The starting design is a 93-residue helical minibinder that lays its first two helices against an acylphosphatase from Gammaproteobacteria. Every structure and binding effect described here is computed, not measured.

Target sequence: MLGRVTGKVQGVWFRRFVAQGAISSGVTGYARNLPDGSVEVALMGAPEQVREVQQRVEQGPPNSRVDTVSWEVGEREEIFDGFQVL

Starting design: SNNEKKHVKIDLEETAENSKEIEKLIKSGNSDKAFAMLKMFGIVLYAIAKLISPKIFEELVKKFLSLLSKVDISKEKKIELIKLLMEAIKKHQ

Here is the predicted structure of the unmutated complex.
């Protein structure tokens, strides 16, 4: 699952907030700051666990403002070791 | 490793800015939000504990404790934050 998050989402510990939830749920992937101020999120794992992390992404950490989140089916062949903050 | 250092630098910059925000929240009496942000501070300290120098880690621990001493929250919430800090200290060692 690949997501793009807009809003006040950089500078607010967004990537670490998502990473903590993903690691706790056994979801792998990454969260990456993009040059346009958005955050890219890749989630791989069991469908129920991925949905839990998606809800966390949509909530955002304290002091964030999540304006939009778009999800699409991500790269099916890529396997991540753990969860990376990029 | 250069990528790790670049991303840790961003974590440190965010922590400096968010520490200022926590202080503002404490001064304005927004203790619930200050608590939530202090939890994030502890989570970030744990995440980067192995990636930063002892000097930088000590500075961040001191800042965390300073903010914790100022925030008006229950004893139970203070214990929760101290446990998070202790986990980061164990990981750093």
């Amino acid at each position: 699952m690949l997501g793009r998050v807009t809003g006040k989402v950089q500078g607010v510990w967004f990537r670490r907030f998502v990473a903590q939830g993903a690691i706790s749920s056994g979801v792998t992937g990454y969260a990456r700051n993009l040059p346009d101020g958005s955050v890219e999120v890749a989630l791989m794992g069991a469908p129920e666990q991925v949905r839990e992390v998606q809800q966390r992404v949509e909530q955002g950490p304290p002091n964030s403002r999540v304006d939009t989140v778009s999800w699409e089916v991500g790269e099916r062949e890529e396997i991540f070791d753990g969860f990376q903050v990029l | 490793s250069n990528n790790e250092k670049k991303h840790v630098k961003i974590d440190l910059e965010e922590t400096a800015e968010n520490s200022k925000e926590i202080e503002k929240l404490i001064k304005s009496g927004n203790s619930d939000k200050a608590f939530a942000m202090l939890k994030m501070f502890g989570i970030v300290l744990y995440a980067i504990a192995k990636l930063i120098s002892p000097k930088i880690f000590e500075e961040l621990v001191k800042k965390f404790l300073s903010l914790l001493s100022k925030v008006d929250i229950s004893k139970e919430k203070k214990i929760e934050l101290i446990k998070l800090l202790m986990e980061a200290i164990k990981k750093h060692q």

The two helices close around the target's Trp13, a loop residue, with Glu14, Thr15 and Asn18 coming from helix 1 and Met40, Phe41 and Val44 from helix 2. Alongside, the binder's Asp11 and Glu14 form salt bridges with the target's Arg16 and Arg15, respectively. Helix 2 also covers the target's Gln20, Pro62 and Asn63.

The first mutant changes histidine 7 to alanine, and predicted binding rises. Early in helix 1, the histidine rests against the target's Leu86. The alanine meets neighbouring Val85 instead, the binder's Asn3 takes over Leu86, and its Glu14 gains a hydrogen bond to the backbone of the target's Trp13. The smaller side chain probably lets the helix settle better against this strand. This mutant becomes the template, the design on which further mutations are made.

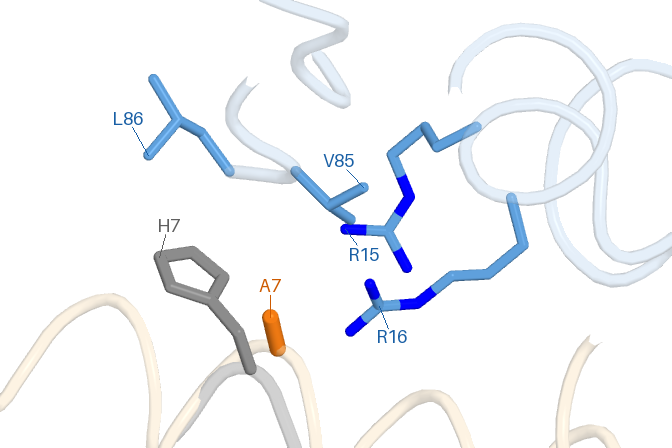
Histidine 7 to alanine, with the old side chain gray, the new one orange and the target's Arg15, Arg16, Val85 and Leu86 blue. In every panel, a dashed line is a polar contact in that particular model; only those that persist from model to model count as bonds in the text.

Modelling asparagine 3 to arginine, valine 44 to alanine and isoleucine 48 to valine together places the mutant far below the template. Arg3 gives up the target's Leu86 and only grazes Gln84. On helix 2, Ala44 still reaches the target's Trp13 but not Arg16, and Val48 loses a faint contact with that arginine. The binder's Thr15 also loses its hydrogen bond to Trp13, and Ala7 and Asp11 lose packing. The interface seems to loosen broadly, though no single mutation can be blamed.

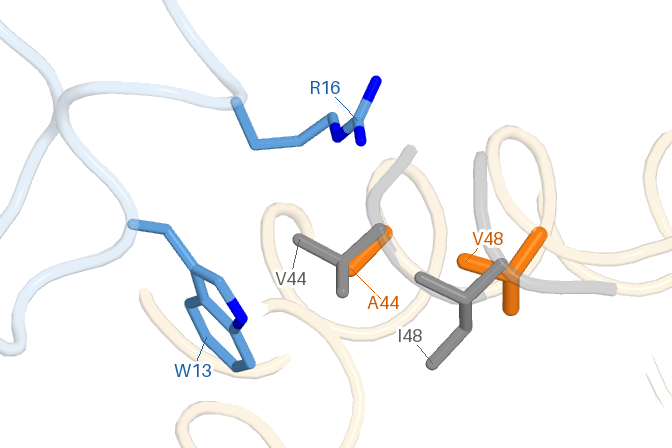
Valine 44 to alanine and isoleucine 48 to valine, beside the target's Trp13 and Arg16.

Relative to the template, glycine 42 to leucine, glutamate 58 to aspartate and leucine 67 to isoleucine make the predicted interaction stronger. None of these positions in helices 2 and 3 holds a contact with the target, before or after, so contacts do not explain the gain. Replacing a flexible glycine may steady helix 2, but that is a guess. All three mutations enter the template.

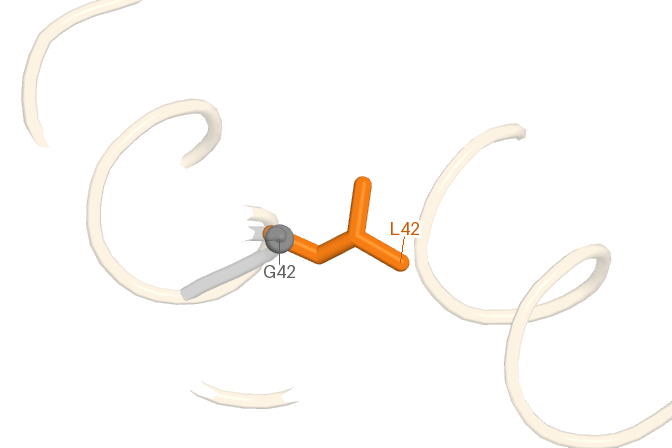
Glycine 42 to leucine, with no target residue near enough to draw.

The mutant with asparagine 3 to tyrosine and asparagine 18 to leucine shows reduced binding in the model. Tyr3 lies against the target's Leu86, as the asparagine does. Leu18 keeps the target's Trp13 and adds Val12, but it cannot make the amide's hydrogen bond to the backbone of Gly11. That lost bond is a plausible cause, although the tyrosine may contribute.

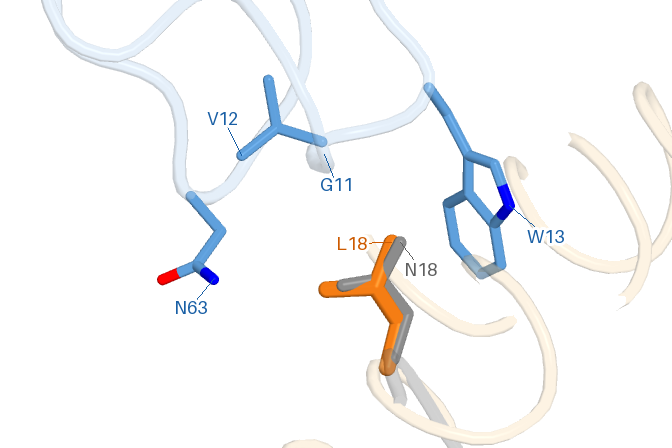
Asparagine 18 to leucine, with the target's Gly11, Val12, Trp13 and Asn63.

Aspartate 11 to glutamate with glutamate 14 to aspartate is predicted to strongly disfavor complex formation. Both salt bridges survive, but Glu11 no longer lies against the target's Arg16, and the shorter Asp14 loses its backbone hydrogen bonds to the target's Gly11 and Trp13, along with its packing against the tryptophan. Reach appears to matter here as well as charge.

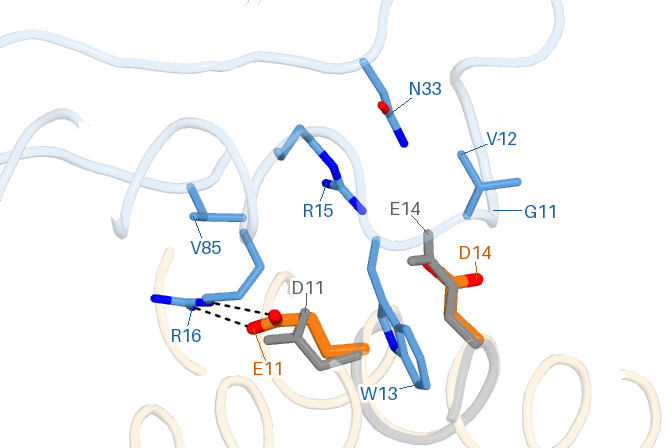
Aspartate 11 to glutamate and glutamate 14 to aspartate, near the target's Gly11, Trp13, Arg15 and Arg16.

Combining glutamate 14 to leucine, alanine 47 to glycine and isoleucine 48 to valine greatly weakens predicted binding. No reliable bound arrangement emerges, so there are no new contacts to read. Leucine cannot supply the glutamate's salt bridge or hydrogen bonds, and glycine removes the methyl group that touches the target's Arg16. Either could matter, as could the shorter Val48.

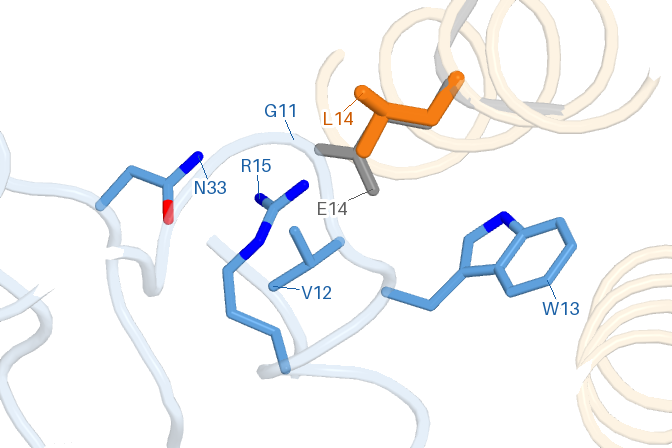
Glutamate 14 to leucine, laid onto the template's pose beside the target's Gly11, Trp13 and Arg15.

Given lysine 91 to arginine, computed binding stays about level. This helix 4 position makes no lasting contact with the target in either form, and the charge is conserved. The template keeps its lysine.

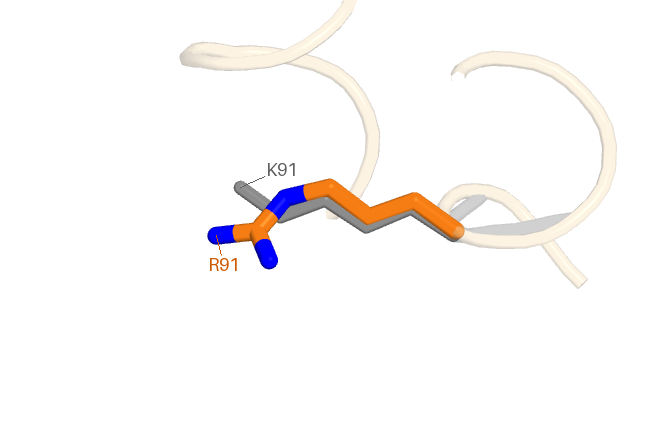
Lysine 91 to arginine, with no target residue close enough to show.

The calculation places isoleucine 10 to glutamine with methionine 40 to valine above the template. Where the isoleucine only brushes the target's Arg15, Gln10 hydrogen-bonds to it, an amide being a natural partner for a guanidinium group. Val40 stays against the target's Trp13 and Pro62 but lets go of Phe17, and the binder's Glu14 loses its hydrogen bond to the target's Gly11. The new bond may outweigh these losses, or the compact valine may fit better. Both mutations are carried forward.

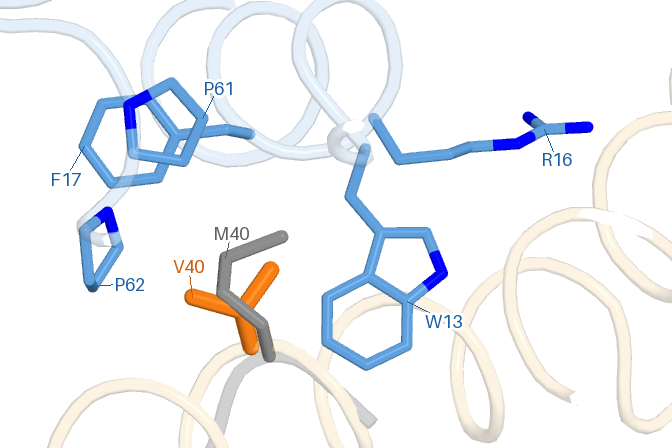
Methionine 40 to valine, among the target's Trp13, Arg16, Phe17, Pro61 and Pro62.

Against this template, lysine 33 to tyrosine, methionine 37 to phenylalanine and isoleucine 43 to glutamine make the modelled interaction far weaker. The mutant cannot be placed on the target with confidence. In the template, Met37 rests on the target's Pro62 and Asn63, Lys33 skims them, and Ile43 covers the target's Gln20. Two rigid rings might crowd that loop, or the glutamine might spoil the packing at Gln20.

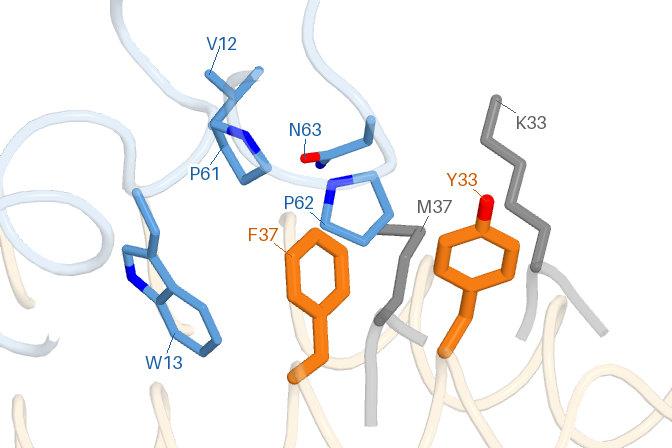
Methionine 37 to phenylalanine and lysine 33 to tyrosine, near the target's Trp13, Pro62 and Asn63.

The mutant carrying glutamate 14 to lysine and isoleucine 22 to tyrosine shows sharply reduced predicted binding. Its position on the target is likewise uncertain. Lysine puts a positive charge where the glutamate pairs with the target's Arg15, so repulsion is a reasonable inference. The tyrosine, however, also adds bulk at a position on the fringe of the target's Trp13.

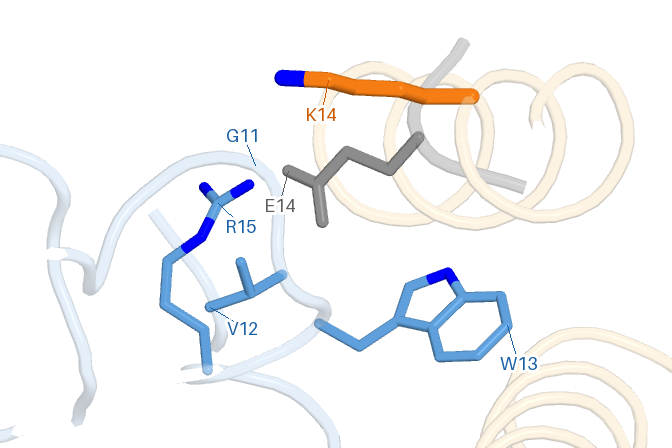
Glutamate 14 to lysine, laid onto the template's pose with the target's Gly11, Val12, Trp13 and Arg15.

In the model, glutamine 10 to tyrosine with phenylalanine 41 to methionine seems to disfavor complex formation. Tyr10 trades the hydrogen bond to the target's Arg15 for a glancing contact. Met41 still touches the target's Trp13, but with a flexible chain in place of an aromatic ring. Either change could account for the decline.

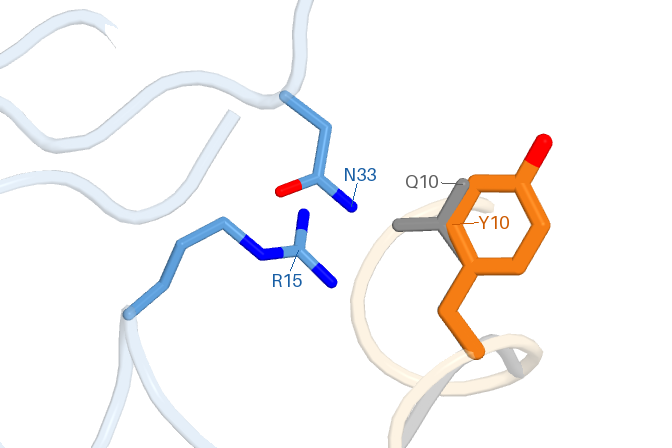
Glutamine 10 to tyrosine, beside the target's Arg15 and Asn33.

Aspartate 11 to glutamate with isoleucine 22 to phenylalanine severely weakens computed binding. Glu11 again keeps the salt bridge to the target's Arg16 while losing the packing, and Phe22, like the isoleucine, hardly reaches the target's Trp13. New hydrogen bonds from the binder's Asn18 and Lys33, to the target's Asn63 and Pro62 backbone respectively, evidently do not compensate.

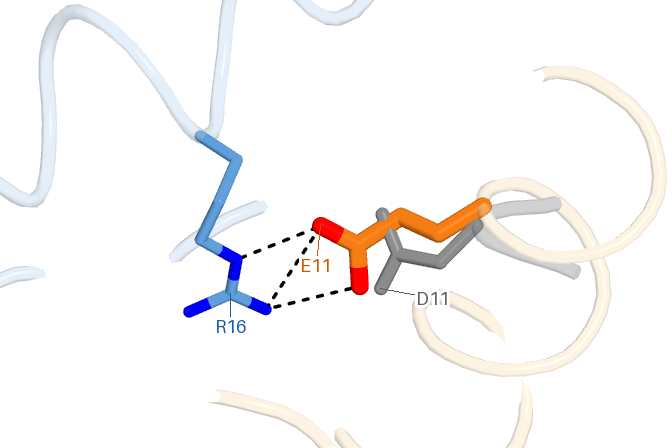
Aspartate 11 to glutamate, facing the target's Arg16.

With isoleucine 43 to asparagine alone, predicted binding drops steeply. Asn43 stays against the target's Gln20 and even adds a hydrogen bond to it, so the contacts do not account for the loss. Isoleucine probably offers better nonpolar cover, while asparagine is costly to strip of water and less at home in a helix. The earlier mutant containing Gln43 is consistent with a nonpolar preference here.

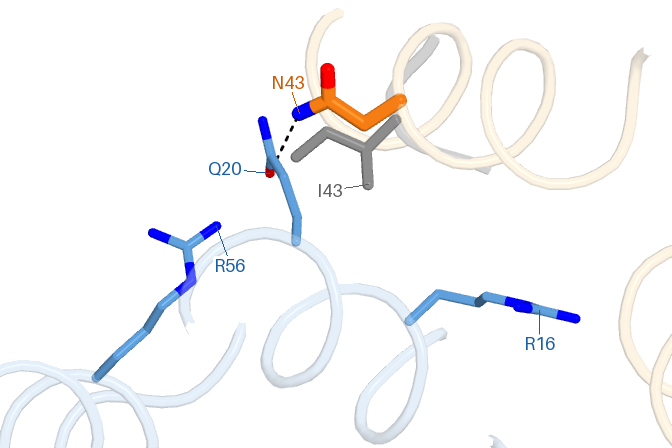
Isoleucine 43 to asparagine, with the target's Arg16, Gln20 and Arg56.

Modelling aspartate 11 to glutamate with phenylalanine 41 to tyrosine puts the mutant far below the template. Tyr41 keeps the contact with the target's Trp13, though its hydroxyl may be awkward to accommodate. Glu11 once more forms the salt bridge without lying against the target's Arg16. All three mutants containing it fare much worse, which casts suspicion on the extra methylene, although none isolates it.

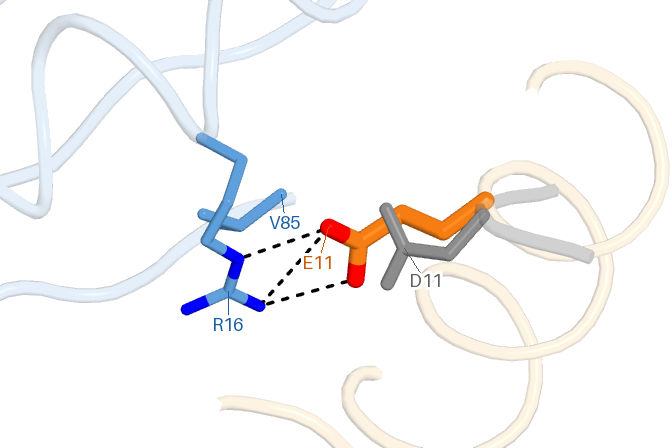
Aspartate 11 to glutamate, with the target's Arg16 and Val85.

Relative to the template, valine 40 to glutamine, alanine 47 to aspartate and proline 54 to lysine make the predicted interaction much weaker. Gln40 keeps the target's Trp13 but exchanges Pro62 for Phe17, and the binder's Met37 also leaves that proline, while its Lys33 picks up the target's Asn63. Asp47 touches the target's Arg16, as the alanine does, without forming a salt bridge. Polar groups may be poorly satisfied at these packing sites, and position 54, though clear of the target, could affect the shape of helix 3.

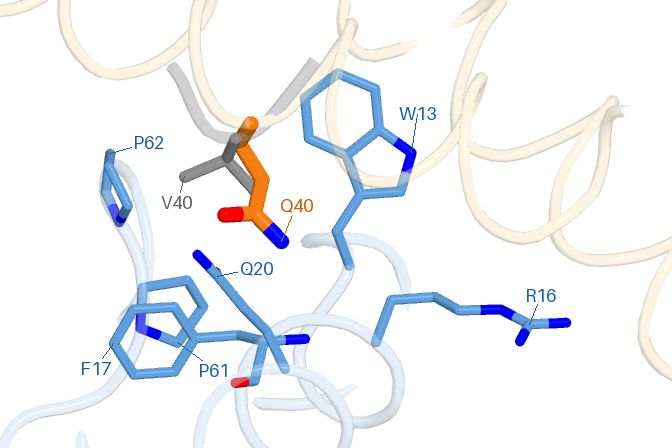
Valine 40 to glutamine, near the target's Trp13, Arg16, Phe17 and Pro62.

The valine 44 to isoleucine mutant shows reduced binding in the calculation. Both side chains touch the target's Trp13 and Arg16, but the binder's Glu14 now loses its packing against the tryptophan, while its Asn18 gains a hydrogen bond to the target's Asn63. One added carbon seems enough to nudge a snug interface out of place.

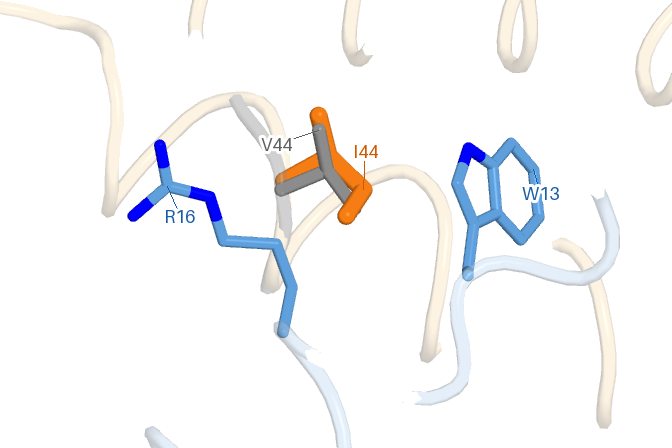
Valine 44 to isoleucine, beside the target's Trp13 and Arg16.

The best design overall is therefore the template carrying histidine 7 to alanine, isoleucine 10 to glutamine, methionine 40 to valine, glycine 42 to leucine, glutamate 58 to aspartate and leucine 67 to isoleucine. It is predicted to bind far better than the start, with a confidently modelled interface.

Final design: SNNEKKAVKQDLEETAENSKEIEKLIKSGNSDKAFAMLKVFLIVLYAIAKLISPKIFDELVKKFLSILSKVDISKEKKIELIKLLMEAIKKHQ

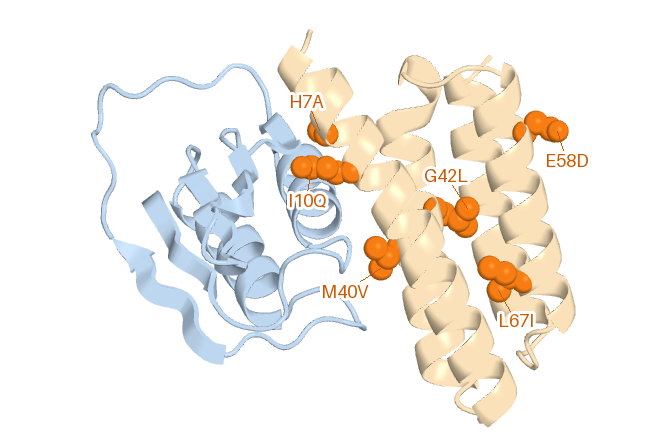
The whole final complex, with the target pale blue, the binder pale orange and the side chains that differ from the start as orange spheres.

The predictions favor a binder that encloses the target's Trp13 and pairs with its Arg15 and Arg16. On binder helix 1, that means polar side chains of well-matched length: Asp11 and Glu14 for the arginines, Gln10 for a further bond to Arg15, and Thr15 and Asn18 for hydrogen bonds to the tryptophan and its loop. A small Ala7 suits the adjacent target strand. On binder helix 2, they favor closely fitted nonpolar residues: Val40, Phe41 and Val44 around the tryptophan, Ala36 and Met37 on the target's Pro62, Ile43 on its Gln20 and Ala47 on its Arg16.

Single mutations argue against asparagine at binder position 43 and isoleucine at 44. Combined mutations suggest, less directly, avoiding changes to the length or charge of the two acids, loss of the amides at 10 and 18, aromatic rings at 33 and 37, and trimming the helix 2 face or making it polar. In these models, a preserved salt bridge or an added hydrogen bond is not enough by itself, and the surrounding fit appears to matter just as much.